Tuning a nanobody against a DUF458 domain-containing protein

A methionine on one helix of the target, touched by both CDR1 and CDR2 of the binder, is the landmark of this site. The target is a DUF458 domain-containing protein from Thermotogales, and the binder is a nanobody. Nothing here is measured: all structures and outcomes are computed predictions.

Target sequence: MDRKSYNLNDGGERFKFKNPEYGSLEYEEMMKLIRNFCLGSEENRLIIGTDSKDHGSFVLFTTVIVVHKVGKGGMYFYTTRKENIYYDMKSRIFKEAQLSIEMANFLMGSMEEEDMEMISGIEIHIDVGENGPTKELIRSVVGYVNGSGYEVRIKPDSFAASKVADKHTG

Starting nanobody: QVQLVESGGGLVQAGGSLRLSCAASGSISSYFRVGWYRQAPGKQRELVAAIYSANIIKYADSVKGRFTLSRDNAKNTVYLQMNSLKPEDTAVYYCNVRRGTSYWGQGTQVTVSS

This is the structural model for those sequences.
């Protein structure tokens, strides 16, 4: 993978979101659901994670937004993206991180002040861990996420964002 | 836990400037929100300015263009530069950080005389 580039002014800001109960949602519809879910709670965390599956001729990435009402439960939303570009394992892990950062940036840039007040934190979860083929990437991908301004968690401390993403990646 | 110590408040004439500082006992670079709130007598506490994750900065409309929020991560310190002060800026100013839990300083008084 040569160079990362993206346009923050328009392209990444037109996400189409899905939820298992409510179907397809525009940003405004999703935010209404989030506000209702967070009502009456002082501690609501946003957790962003991305997983991918290689389908041979394309890679399907699924980015999940989990809204976690601490001590009370959660709901999630997801979006998928096809890429017709070859990714080796290292490039794919970094692309997953990039897509999670892109979503976090979108949410943080799009939420109004009142929406920001209901959120107690945001973090990005990456599907890498000490056991397995990705352990050598931990320092570099964690540094990438931290350098973009977000807390990061890896296995085993990450939540099941990868499990949710996996359900919707096939 | 993090502890926050504000400084830089005081009495100033309208049109003047003050710089508030908030020294944190630990790293503030990864907090969801770092910023300043204020509370005038008989009013609800309100946001003045905050830096959110990924350096997204938001200001209250009443201070935009006059106040500047900044952060020195090496010193674990956040600053509020307040210019063109008005009597309505008179309040106790509180430093705040949020990472799940919110942590508050004890506040520093700013008084702007006419």
């Amino acid at each position: 993978m040569d160079r990362k580039s993206y346009n923050l002014n328009d392209g990444g800001e037109r996400f189409k979101f899905k939820n298992p109960e409510y179907g397809s949602l525009e940003y405004e519809e999703m935010m209404k659901l989030i506000r209702n879910f967070c009502l009456g709670s002082e501690e609501n965390r946003l957790i962003i994670g991305t997983d991918s599956k290689d389908h041979g001729s394309f890679v399907l990435f699924t980015t999940v937004i989990v809204v976690h009402k601490v001590g009370k439960g959660g709901m999630y939303f997801y979006t998928t993206r096809k890429e017709n570009i070859y990714y080796d394992m290292k490039s794919r892990i970094f692309k997953e991180a990039q897509l999670s950062i892109e979503m976090a940036n979108f949410l943080m840039g799009s939420m109004e002040e009142e929406d920001m007040e209901m959120i107690s934190g945001i973090e990005i979860h990456i599907d890498v861990g000490e056991n397995g083929p990705t352990k050598e990437l931990i320092r570099s991908v964690v540094g990438y996420v931290n350098g973009s301004g977000y807390e990061v968690r890896i296995k085993p401390d990450s939540f099941a964002a990868s499990k949710v993403a996996d359900k919707h990646t096939g | 836990q993090v502890q926050l110590v504000e400084s830089g408040g005081g009495l100033v004439q309208a049109g003047g400037s003050l710089r508030l500082s908030c020294a944190a006992s630990g790293s503030i670079s990864s907090y969801f929100r770092v910023g300043w709130y204020r509370q005038a007598p008989g009013k609800q506490r309100e946001l003045v300015a905050a830096i959110y994750s990924a350096n997204i900065i938001k200001y209250a409309d009443s201070v935009k263009g006059r106040f500047t929020l900044s952060r020195d991560n090496a010193k674990n310190t956040v600053y509020l530069q307040m210019n063109s002060l008005k009597p309505e800026d008179t309040a106790v100013y509180y430093c705040n950080v949020r990472r799940g839990t919110s942590y508050w300083g004890q506040g520093t008084q700013v008084t702007v005389s006419s």

Numbering is sequential along each chain, with no antibody scheme. The methionine is target Met108, and binder Phe32, Tyr52 and Ile56 start out against it. Elsewhere, binder Arg33 and Arg99 pair with target Glu117 and Glu151. Each mutant is built on the best design so far, called the template, and compared with it.

1. With S30M in CDR1, predicted affinity for the target increases. The serine only grazes target Glu151, whereas methionine lies against both Glu151 and Tyr150. A longer, flexible, nonpolar side chain probably covers surface that serine cannot reach. Although binder Arg98 loses a hydrogen bond to the target's Glu117 backbone, this mutant becomes the template.

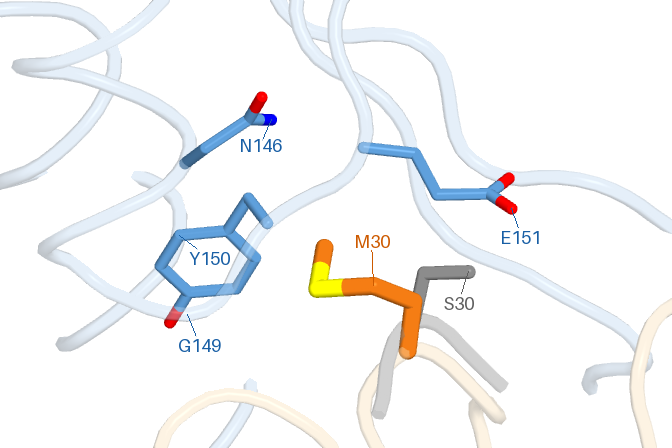
S30M, with the old side chain in gray, the new one in orange and target Asn146, Gly149, Tyr150 and Glu151 in blue. In every panel, a dashed line is a polar contact in that particular model; the text follows the consensus of the predictions, so the two can differ.

2. Relative to the template, I57G in CDR2 is predicted to make a poorer binder. Neither residue keeps a steady hold on the target, so contacts do not explain the result. Glycine may loosen the backbone between binder Ile56 and Lys58, which do touch it. Ile57 stays.

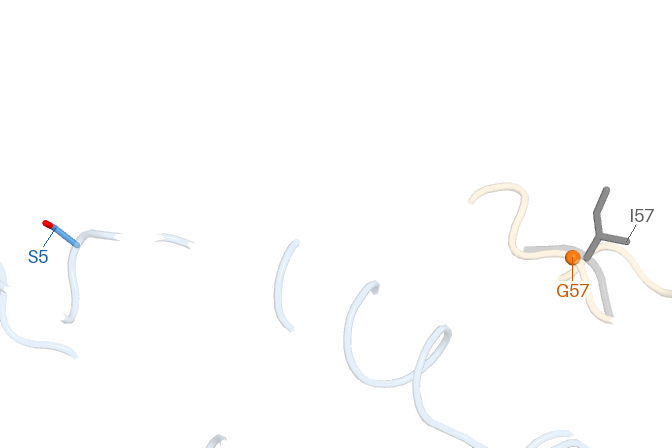
I57G, shown with target Ser5.

3. The mutant with M30Q and G100H is expected to bind far less avidly than the template. Glutamine gives up methionine's packing and only brushes target Glu151. In CDR3, histidine trades glycine's backbone hydrogen bond with target Ser120 for packing and a hydrogen bond with target Arg45, which binder Arg99 also engages. Either loss could be responsible, and neither mutation is kept.

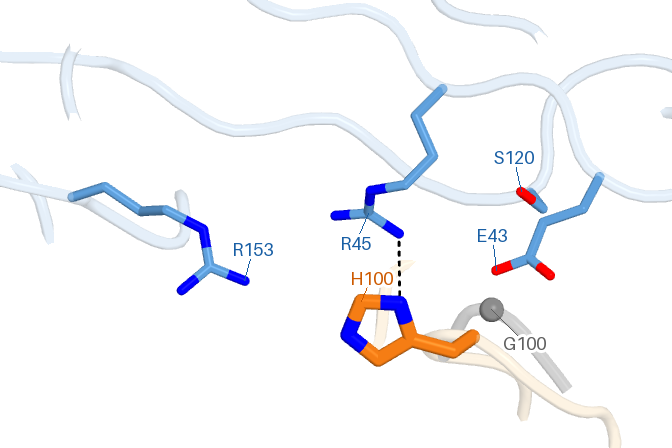
G100H, shown with target Glu43, Arg45, Ser120 and Arg153.

4. The model says that M30W with R99N greatly weakens the interface. Tryptophan rests on target Glu151 but misses Tyr150. In CDR3, asparagine offers target Glu151 a neutral hydrogen bond in place of arginine's salt bridge and packing. Poorer fit and lost charge pairing are both plausible causes, and the template stands.

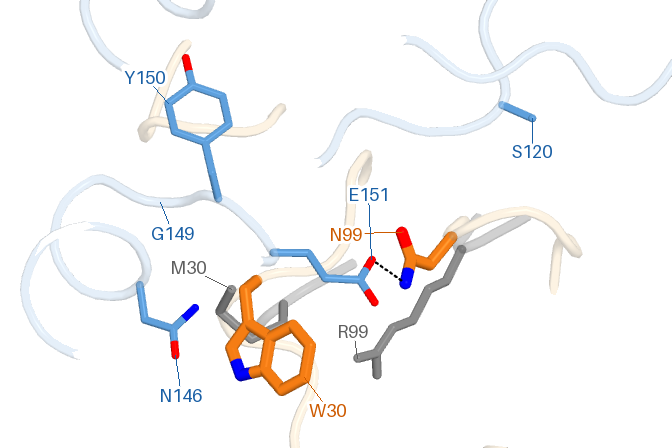
M30W and R99N, shown with target Ser120, Tyr150 and Glu151.

5. When K58R and S102R are introduced, predicted binding improves. In CDR2, Arg58 keeps lysine's contact with target Met116 and its hydrogen bond to the Met111 backbone, and adds one to the Met108 backbone. Arginine's branched tip is well suited to bridging carbonyls. In CDR3, Arg102 just reaches target Glu42 and Glu117, where serine has no lasting contact, and binder Arg98 regains its bond to Glu117. The credit cannot be divided, and both mutations enter the template.

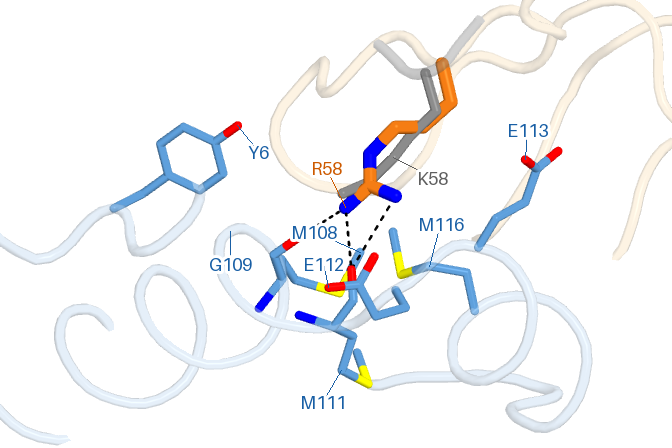
K58R, shown with target Met108, Met111, Glu113 and Met116.

6. With R58N and R98N, predicted affinity falls steeply. In the template, Arg58 bonds to the backbone of target Met108 and Met111, and Arg98 to that of target Glu42 and Glu117. The mutant cannot be placed reliably on the target, so its contacts are unknown. Short, neutral asparagines may fail to span these gaps. Both arginines stay.

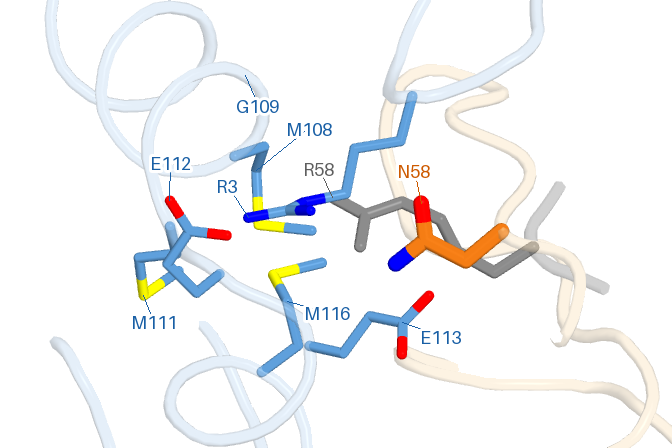
R58N, shown with target Met108, Met111, Glu113 and Met116.

7. Compared with the template, A54G and I56F in CDR2 give a better predicted binder. Glycine keeps the backbone hydrogen bond with target Gly149 but gives up alanine's contact with Tyr150. Phenylalanine extends isoleucine's footprint from target Met108 to Asn105 and Gly109, plausibly because a helical glycine leaves room for a flat ring. Binder Met30 and Tyr37 stop packing against target Tyr150 and Glu117, respectively. Neither mutation is tested alone, and both are carried forward.

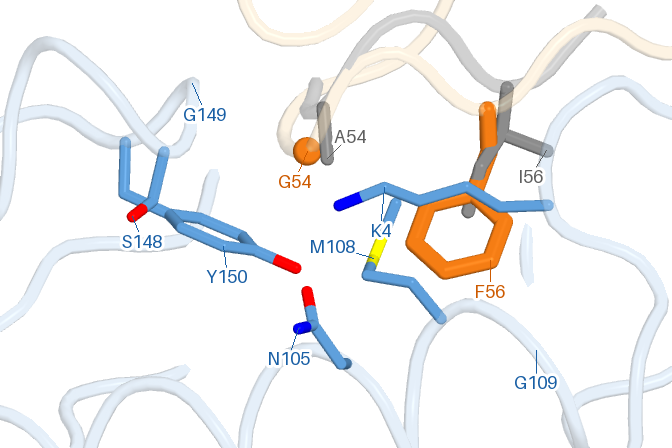
A54G and I56F, shown with target Asn105, Met108, Gly109, Gly149 and Tyr150.

8. The mutant with F32W and N55E is expected to bind less avidly than the template. In CDR1, tryptophan retains phenylalanine's contacts with target Met108 and Ile119 through Ile122, adds Met116, and bonds to the backbone of Met116 and Ile119. However, Glu55 in CDR2 loses asparagine's faint contact with target Ser148 and Gly149, and binder Tyr37 loses its hydrogen bond to target Glu117. Added contacts evidently guarantee nothing, though either mutation could be at fault. Both are dropped.

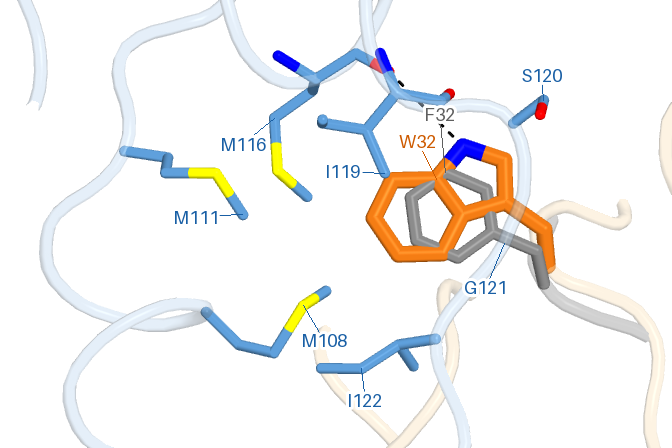
F32W, shown with target Met108, Met116 and Ile119 through Ile122.

9. According to the model, I57H leaves the interface about as strong as before. Histidine, like isoleucine, makes no persistent contact with the target. Taken with I57G, this suggests that the position benefits from having a side chain but is less particular about which. The template keeps Ile57.

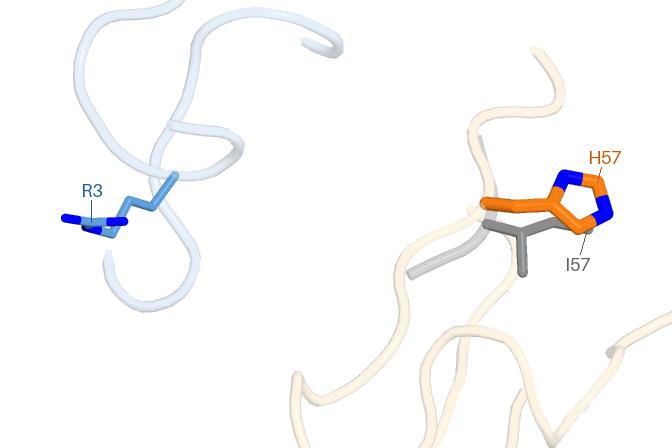
I57H, shown with target Arg3.

10. When R58K and R98K are introduced, predicted binding weakens. Binder Arg58, which by now also forms a salt bridge with target Glu113, gives way to a lysine with no stable contact. Binder Lys98 keeps the backbone bonds to target Glu117 and Ile119 but misses Glu42, and binder Tyr52 loses a hydrogen bond to target Glu113. Since charge is conserved, arginine's reach and hydrogen bonding probably matter at one or both positions. The template is unchanged.

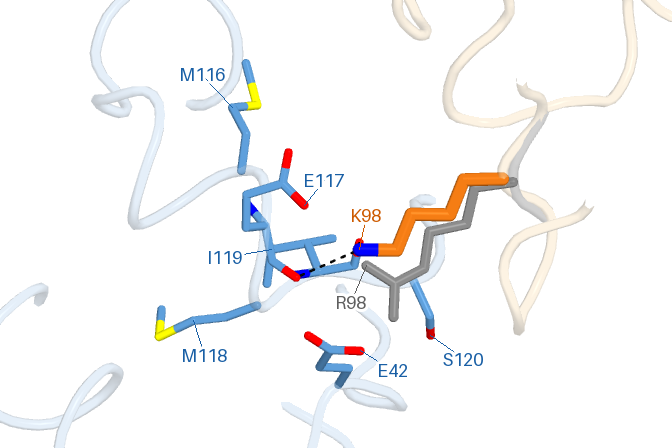
R98K, shown with target Glu42, Glu117, Ile119 and Ser120.

11. With R98Q and G100M, predicted affinity stays about level. Glutamine still leans on target Ser120 but lacks arginine's backbone bonds. Methionine exchanges glycine's hydrogen bond for packing against target Glu43, Arg45 and Ser120. Binder Arg33 swaps its salt bridge for bonds to the backbone of target Met116 and Ile119, while binder Arg102 loses a salt bridge with target Glu42. Gains seem to offset losses, and the mutant is not adopted.

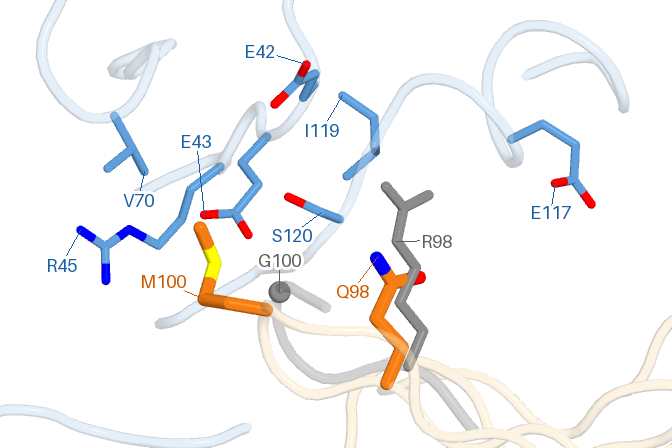
R98Q and G100M, shown with target Glu42, Glu43, Arg45, Glu117 and Ser120.

12. Relative to the template, G54E makes a poorer binder in the prediction. Glutamate sits against target Gly149, but the backbone hydrogen bond to it disappears. Binder Met30 gains packing with target Gly149 and Tyr150, and binder Asn55 bonds to target Ser148, apparently without making up the difference. Alanine and glycine both preserve the lost bond, suggesting that it needs a small residue. Gly54 stays.

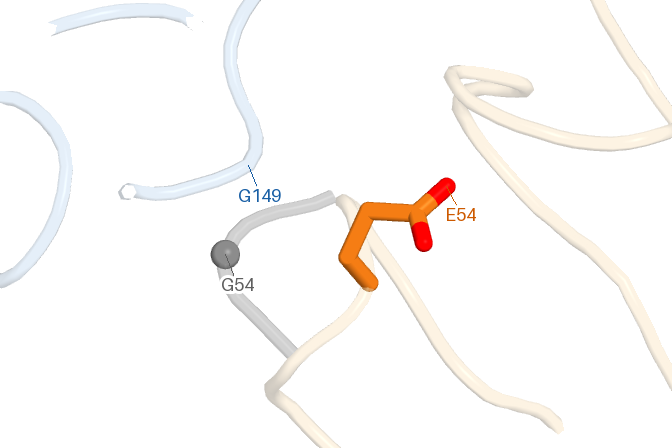
G54E beside target Gly149, with the old binder laid onto the new pose.

13. The F32V mutant is expected to bind far less avidly than the template. Valine reaches target Ser120 and Gly121 but none of the ring's hydrophobic partners, Met108, Ile119 and Ile122. The disturbance spreads: binder Tyr52 leaves target Met108, and both Tyr52 and Arg58 of the binder lose their bonds to target Glu113, though new polar contacts form elsewhere. Valine is probably too short to fill this patch, and Phe32 is retained.

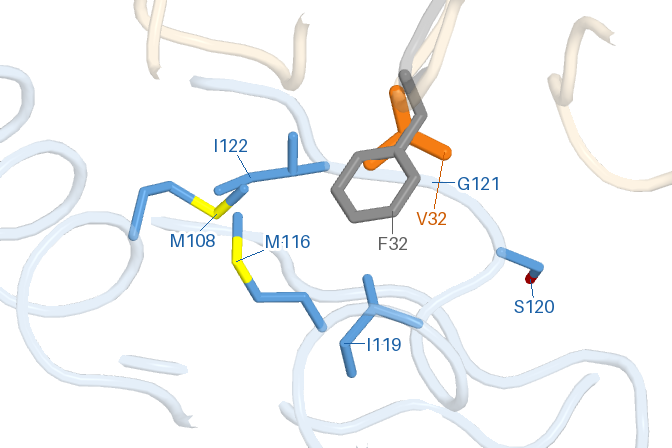
F32V, shown with target Met108, Met116 and Ile119 through Ile122.

14. The model says that R33W with R102F weakens the interface severely. In the template, Arg33 forms a salt bridge with target Glu117, and Arg102 with target Glu42 and Glu117. The new rings settle instead on target Met116 and Ser120, respectively, and the binder's bonds to target Glu113 also vanish. Removing two positive charges from an acidic surface is the likely cost, though their shares are unknown. Neither mutation is kept.

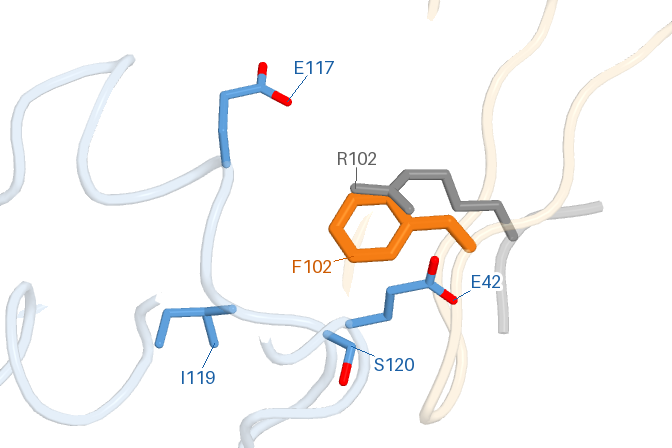
R102F, shown with target Glu42, Glu117, Ile119 and Ser120.

15. When F56D and R99L are introduced, computed binding weakens. Aspartate only skims target Met108, where phenylalanine covers a stretch of helix. Leucine forfeits arginine's salt bridge with target Glu151 and hardly reaches Ser120. Each mutation looks chemically mismatched to its surroundings, so either may contribute. The template stands.

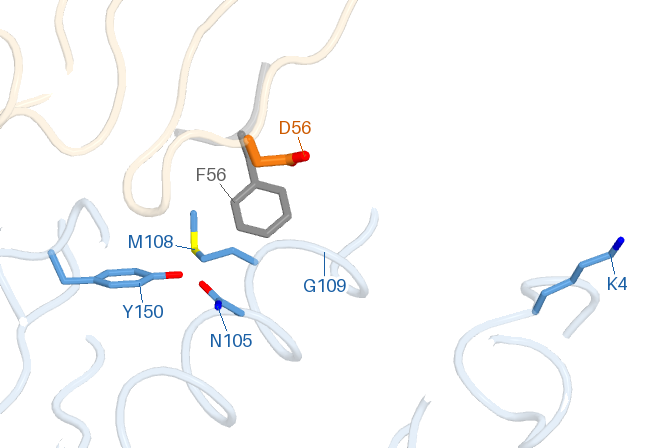
F56D, shown with target Asn105, Met108 and Gly109.

16. With G100D, affinity is predicted to stay roughly where it is. Aspartate preserves glycine's backbone bond with target Ser120, adds another hydrogen bond to it, and forms a salt bridge with target Arg45. The contacts do not explain the lack of gain, although stripping water from a charge has a price. Gly100 stays.

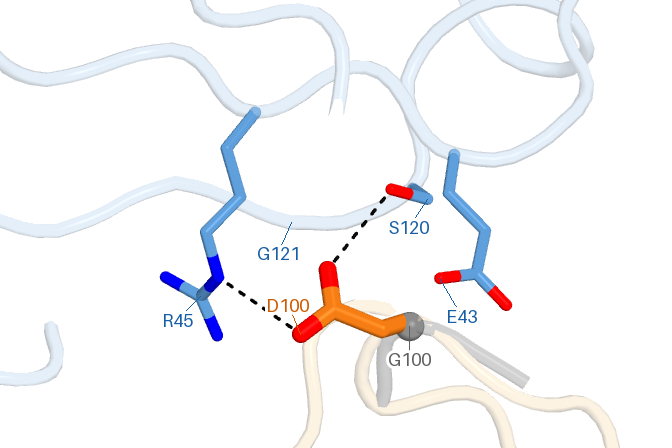
G100D, shown with target Glu43, Arg45, Ser120 and Gly121.

17. Compared with the template, F32L gives a poorer predicted binder. Leucine holds target Ile119, Ser120 and Gly121 but loses Met108 and Ile122, and binder Arg99 parts from target Glu151. The penalty is milder than with valine, consistent with leucine filling more of the ring's space. Phe32 remains.

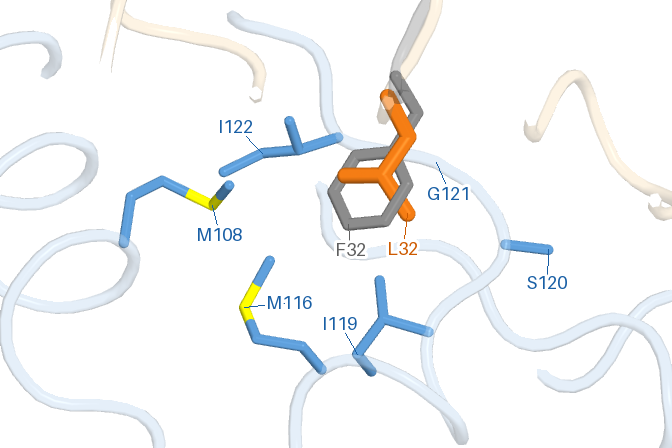
F32L, shown with target Met108, Met116 and Ile119 through Ile122.

The best design overall is mutant 7, which carries S30M, A54G, I56F, K58R and S102R. It is predicted to bind far better than the starting nanobody, and its interface is modelled with confidence.

Final nanobody: QVQLVESGGGLVQAGGSLRLSCAASGSISMYFRVGWYRQAPGKQRELVAAIYSGNFIRYADSVKGRFTLSRDNAKNTVYLQMNSLKPEDTAVYYCNVRRGTRYWGQGTQVTVSS

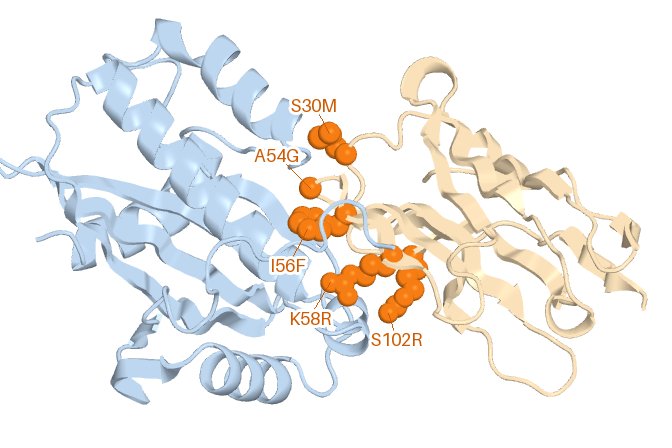
The final complex, with the target in pale blue, the binder in pale orange and the side chains that differ from the start as orange spheres.

The predictions favor a binder that sets aromatic rings around target Met108 and positive charges against the surrounding glutamates. The clearest case is binder position 32, where phenylalanine spans target Met108 and Ile119 through Ile122, and smaller aliphatic side chains fall short. Methionine suits position 30, beside target Glu151. Position 54 is best kept small, preserving its backbone bond with target Gly149.

Paired mutations, which are less decisive, support phenylalanine at binder position 56 against the target helix, arginine at 58 for backbone carbonyls and Glu113, and arginines at 33, 99 and 102 for target Glu117, Glu151 and Glu42. Arginine also suits binder position 98, although glutamine is tolerated there alongside Met100. Position 100 accepts aspartate and position 57 histidine, both without gain. The predictions argue against shrinking binder Phe32, placing glutamate at 54 or glycine at 57, and replacing the interface arginines in pairs, even with lysines.